# Shaping a nanobody interface against a DUF3892 protein

The starting design is a 120-residue nanobody with no reliably modelled position on its target, a bacterial DUF3892 domain-containing protein. All structures and binding effects here are computed, not measured.

Target sequence: MADVQVTCINKNSRESSHEGITHLGGSTWKWTRSEVITSIENETNTFYTMIGGKRANVGVVNGSNGKYLRTYADGLWNDNLLALPECS

Starting design: EVQVVESGGGLVQPGGSLRLSCAASGFTSSNSLVSIGWYRQAPGNQHERVAIIYNGGDTDYPDSVKGRFTISRDNAKNTGYLQMNSLKSEDTAVYYCAAYTILNISGGYWGQGTQVTVSS

Structure prediction before any mutation:
Amino acid sequence: MADVQVTCINKNSRESSHEGITHLGGSTWKWTRSEVITSIENETNTFYTMIGGKRANVGVVNGSNGKYLRTYADGLWNDNLLALPECS
Amino acid sequence: EVQVVESGGGLVQPGGSLRLSCAASGFTSSNSLVSIGWYRQAPGNQHERVAIIYNGGDTDYPDSVKGRFTISRDNAKNTGYLQMNSLKSEDTAVYYCAAYTILNISGGYWGQGTQVTVSS
């Protein structure tokens, strides 16, 4: 199991919330939201962000319209994924 | 187990072209290919990524090779290619292919390398 840094996202628009994230990526990879969720739930990889030198872990949230991804640190959800630039 | 074999290296004059191949095998239904990257290392230098192609087909290159190198892949054969045009002496290096998979997306599987020498 690798601990993988997320450095970019794609969203259906820049104004979208976490539920609008369609892809997550890094230097060697770009996956759909579903692929990242599957990897987390199957314990294949862990994912994190590093913003301002502060780590936040990526977790799966069960929303009313299905599963999506958010970051958390110190037991609290935060918005670090939304701060990432668009994947190219 | 996933295996990666590079081929296509050789000696070429400045301005010439070479096409490298990266044959990857040993994938399973649970450990499929995600992306293919090409890296190079000249003596005394660190590895430098010269191309990557992601599972959706998007590509990325550093400025040092942009416009001269083109990465492509044949998903039916799990094979990646690096077309190198307008070669310069500073392109001389051992070229390595890395295959990134679902179970190994950060480290990848690497071949033994193929030598490219650009010399008049």

Residues are numbered sequentially along each chain, not by an antibody scheme. Every substitution is in the binder, whose recognition loops are CDR1, CDR2 and CDR3.

## 1. Y100R

Y100, in CDR3, has no assignable partner. Replacing it with arginine is predicted to diminish binding. Trading a ring for a flexible, positively charged chain leaves the placement uncertain, so contacts offer no explanation.

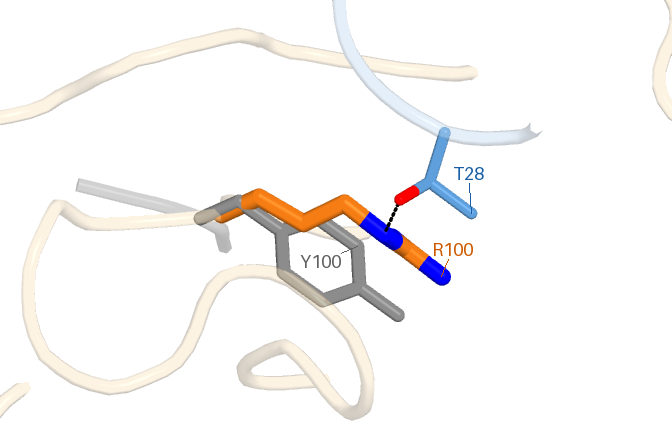
Y100R near target T28, with the old side chain gray, the new one orange and target residues blue. Throughout, dashed lines are the polar contacts of just the one model drawn; a bond that most other predictions lack is treated as absent in the text.

## 2. Y54N and D58S

Two CDR2 residues without defined contacts become smaller, neutral and polar. This candidate scores below the start. It too finds no dependable position, and the lost ring and lost charge cannot be weighed separately.

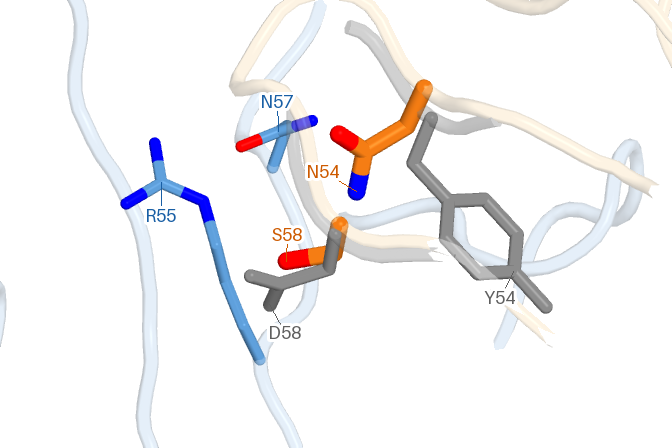
Y54N and D58S with target R55 and N57, the old binder overlaid on the new pose.

## 3. Y54S

Y54, still without a known partner, now changes alone to serine. The substitution is expected to hurt. No clear interface emerges, though the result suggests that the ring is useful.

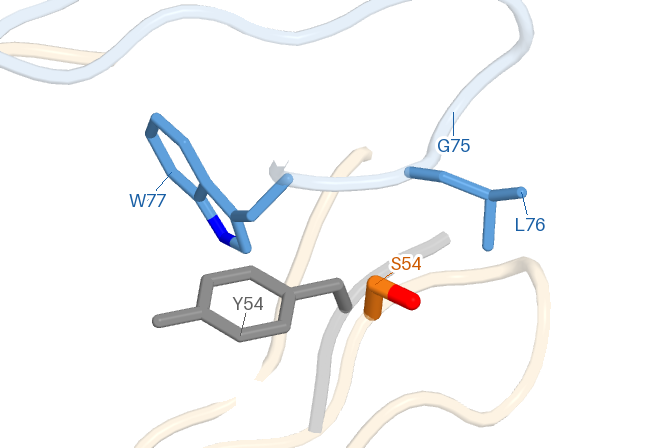
Y54S with target G75, L76 and W77, the old binder overlaid on the new pose.

## 4. V34T and Y54F

V34 in CDR1 exchanges a methyl for a hydroxyl, while Y54 loses its hydroxyl; neither has established contacts. The pair is predicted to boost binding greatly, giving the best design so far.

The binder now settles, with T34 against target W31 and F54 across target T28, W29 and K30. Phenylalanine plausibly suits the nonpolar parts of this stretch, but neither substitution can take sole credit. Both carry forward.

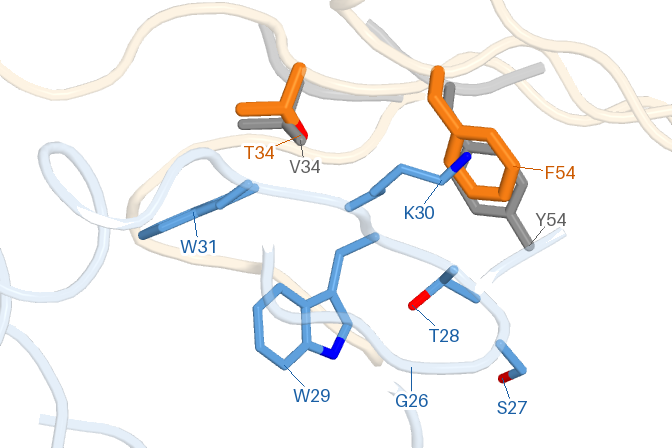
V34T and Y54F beside target G26 through W31.

## 5. S32T

S32 in CDR1, which has no lasting target contact, gains a methyl group. The change is predicted to be tolerated, with no clear gain, and is not kept. T32 also lacks a steady partner, which probably explains the indifference.

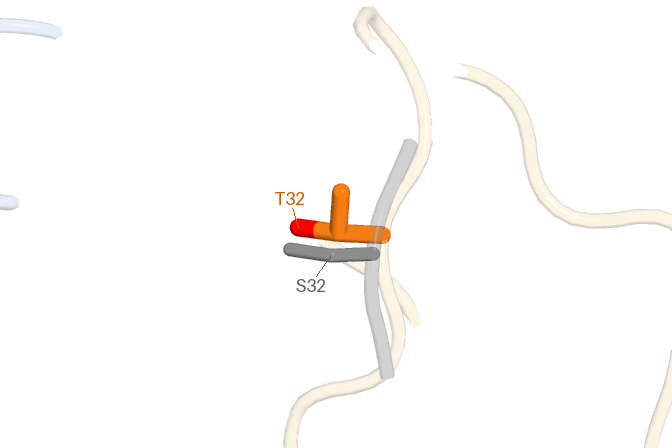
S32T, with no target residue close enough to draw.

## 6. F54Y and D60Y

Tyrosines replace F54, which covers target T28 through K30, and CDR2 residue D60, which grazes target S88. The candidate scores below the best design so far.

Y54 keeps those contacts and hydrogen-bonds to the target S27 backbone, while Y60 remains peripheral. Binder D58 reaches target K30, but binder I105 leaves target F47. The new bond may not repay the cost of stripping water from the hydroxyl, although D60Y could also contribute.

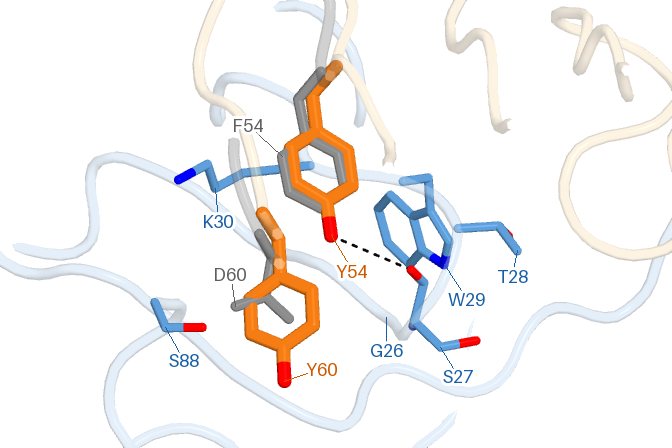
F54Y and D60Y with target G26 through K30 and S88.

## 7. I105Y

I105 in CDR3 nestles among target V4, W29, W31 and F47, its backbone hydrogen-bonding to target T28. Tyrosine here is predicted to be severely damaging.

Y105 keeps that bond and adds one to the target Q5 backbone, but loses W31 and F47. Binder I102 loses its backbone bond to target N45, and binder L103 shifts from target T44 to A2. The larger, polar-tipped ring probably fits this hydrophobic patch poorly and displaces the loop.

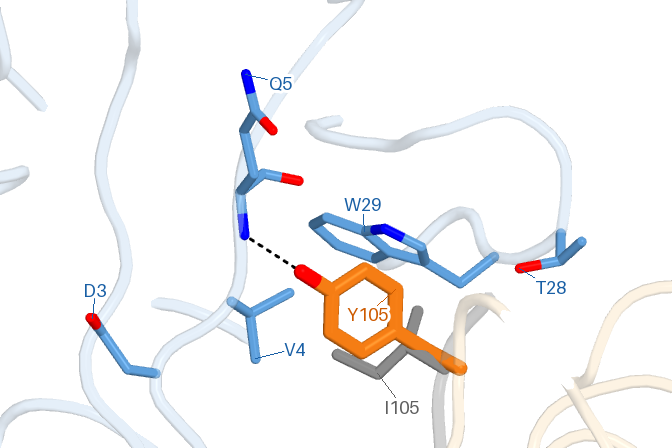
I105Y with target V4, Q5, T28 and W29, the old binder overlaid on the new pose.

## 8. Y100L and I105V

Both side chains shrink: Y100, resting on target T28, and I105, in the hydrophobic patch. Together the substitutions are predicted to impair binding sharply. The binder no longer has a reliable placement, perhaps because one or both residues fill too little space.

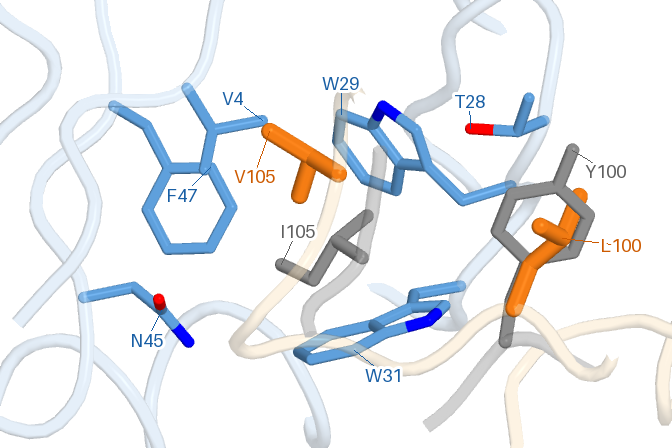
Y100L and I105V overlaid on the earlier pose, with target V4, T28, W29, W31 and F47.

## 9. N55Y

N55 in CDR2 hydrogen-bonds to target E35. With tyrosine here, the candidate scores far below the best design so far. Y55 lies against E35 without that bond, likely shielding a carboxylate from water while offering no polar partner.

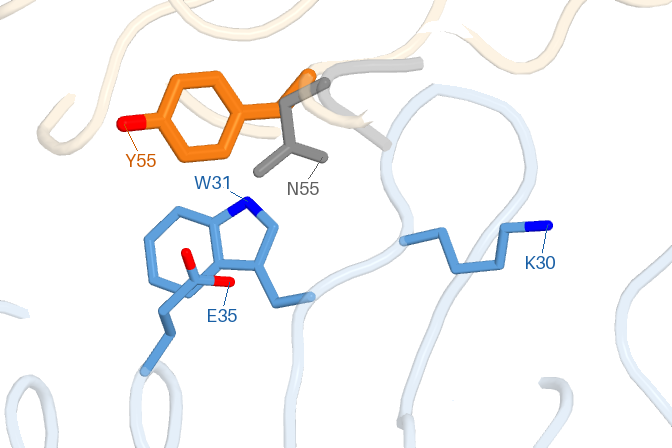
N55Y near target K30, W31 and E35.

## 10. I52T

Threonine replaces I52, a CDR2 residue touching target T28. This is predicted to diminish binding. T52 only brushes target S27, and binder framework residue R49 loses its hydrogen bond to the S27 backbone. These losses apparently outweigh a new contact between binder D58 and target K30.

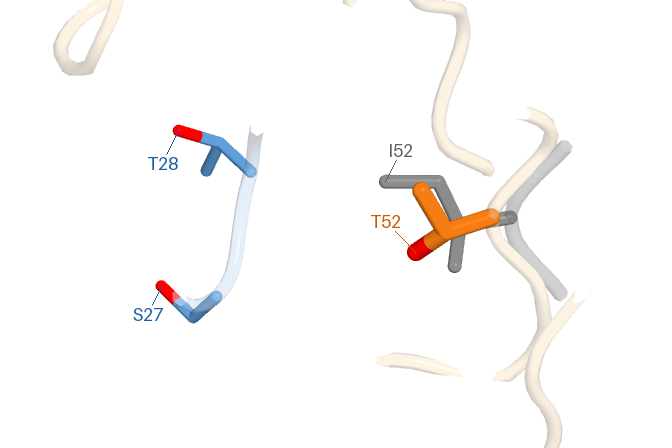
I52T beside target S27 and T28.

## 11. T101F

T101 in CDR3 makes no consistent target contact. Phenylalanine in its place is expected to hurt badly, and the binder's position becomes uncertain. Contacts do not explain this; the ring might disturb the loop's shape.

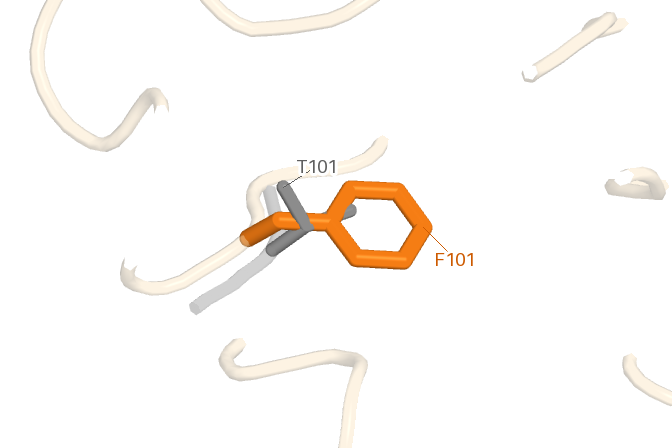
T101F overlaid on the earlier pose, with no target residue close enough to draw.

## 12. F54T

The F54 ring, spanning target T28, W29 and K30, gives way to threonine. The substitution is predicted to be highly damaging. No dependable arrangement remains, suggesting that a small polar residue cannot replace this broad surface, consistent with candidates 2 and 3.

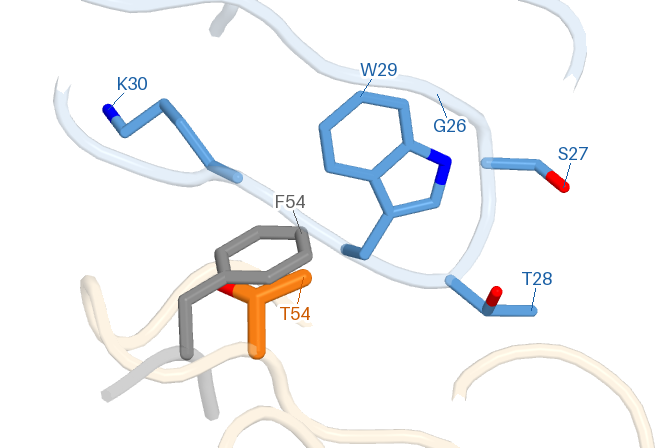
F54T with target G26 through K30.

## 13. N55E

Glutamate replaces N55, the hydrogen-bond partner of target E35. This is predicted to impair binding. E55 brings a negative charge close to E35, making repulsion a likely cause. Binder L103 and I105 also lose touch with target T44 and F47, respectively.

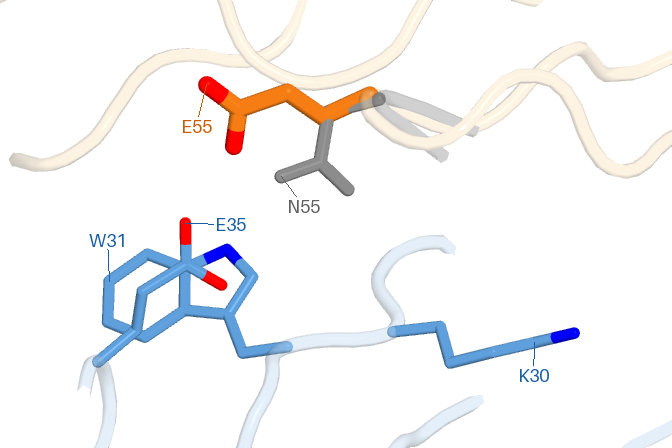
N55E near target K30, W31 and E35.

## 14. Y100R and L103W

In CDR3, Y100 contacts target T28 and L103 contacts target T44. With arginine and tryptophan in their places, the candidate scores far below the best design so far. Its interface cannot be placed reliably; the new charge, the added bulk or both may be responsible.

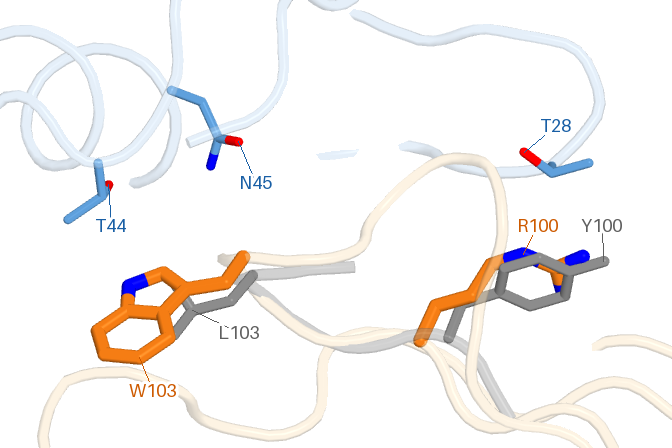
Y100R and L103W with target T28, T44 and N45.

## 15. Y100F

Y100, lying against target T28, loses only its hydroxyl. The substitution is predicted to be advantageous and carries forward in the best design so far.

F100 retains T28. Binder T34 moves from target W31 to W29 and hydrogen-bonds to the T28 backbone. Binder I102 gains target V4 but loses its bond to target N45, and binder I52 leaves T28. Removing the hydroxyl seems to let neighbouring residues reseat while the ring keeps its contact.

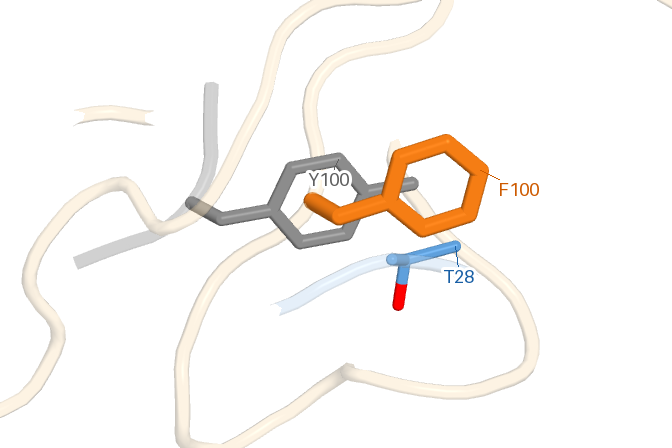
Y100F beside target T28.

## 16. F100T

Threonine now replaces the F100 ring that meets target T28. This is predicted to diminish binding greatly. The binder loses its defined position. Alongside the arginine and leucine candidates, this suggests that position 100 needs an aromatic ring.

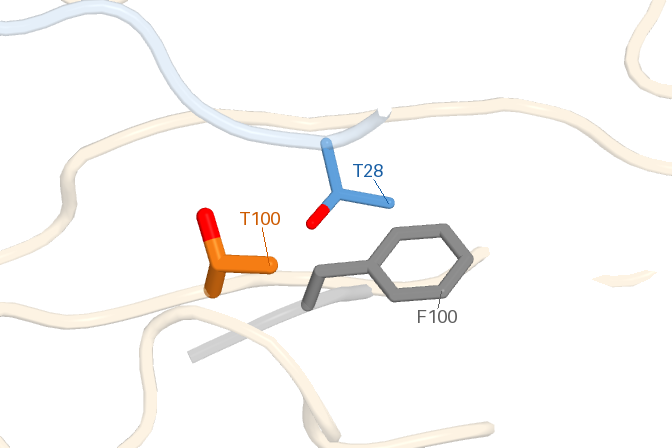
F100T beside target T28.

## 17. S35L and L103Y

S35 in CDR1 hydrogen-bonds to the target T28 backbone, while L103 now touches target M1 and A2. Substituting leucine and tyrosine is expected to hurt severely. The placement becomes unreliable. Leucine's side chain cannot supply serine's bond, a plausible cause, but L103Y may share the blame.

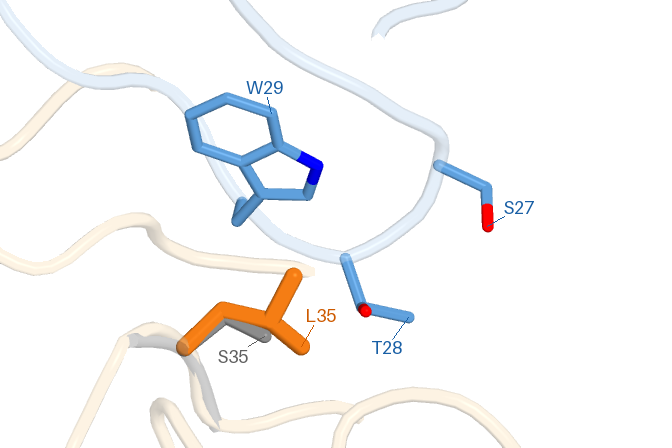
S35L overlaid on the earlier pose, with target S27, T28 and W29.

## 18. G107S

G107 in CDR3 has no persistent target partner. With serine here, the candidate scores about level with the best design so far and is not adopted. S107 also makes no steady contact, so there is probably room for a small side chain.

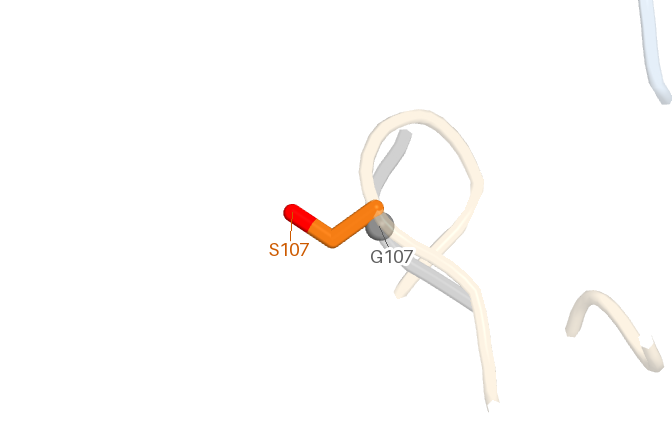
G107S, with no target residue close enough to draw.

## What this target wants

The overall best is candidate 15, carrying V34T, Y54F and Y100F. It scores far above the start, and its interface is predicted with moderate confidence.

Final design: EVQVVESGGGLVQPGGSLRLSCAASGFTSSNSLTSIGWYRQAPGNQHERVAIIFNGGDTDYPDSVKGRFTISRDNAKNTGYLQMNSLKSEDTAVYYCAAFTILNISGGYWGQGTQVTVSS

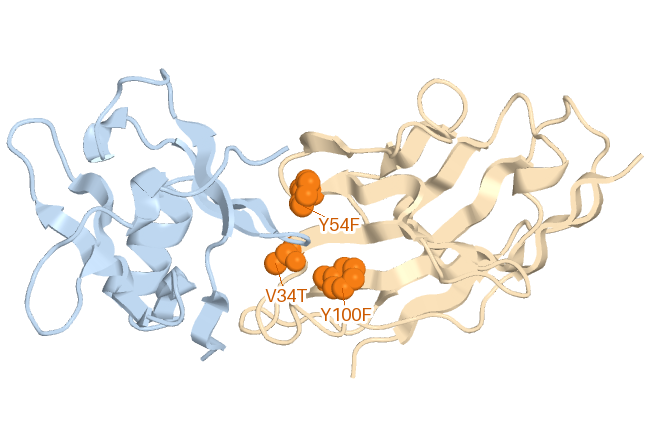
The final complex, with the target pale blue, the binder pale orange and side chains differing from the start as orange spheres.

The predictions favor a binder centred on target S27 through W31, where a loop runs into a strand. Small hydroxyl-bearing side chains at binder positions 34 and 35 hydrogen-bond to the target T28 backbone, and binder R49 does the same at target S27. Binder D58 forms a salt bridge with target K30.

Around these polar links, the models prefer phenylalanine at binder positions 54 and 100, both against target T28. Aliphatic CDR3 residues complete the interface: I102 on target V4 and W31, L103 on target M1 and A2, and I105 on target W29, with a backbone bond to T28.

The predictions also favor keeping binder I52, N55 and T101. They argue against removing either ring, placing negative charge beside target E35, or introducing bulky aromatics at binder positions 55, 101 or 105, even when an extra hydrogen bond results.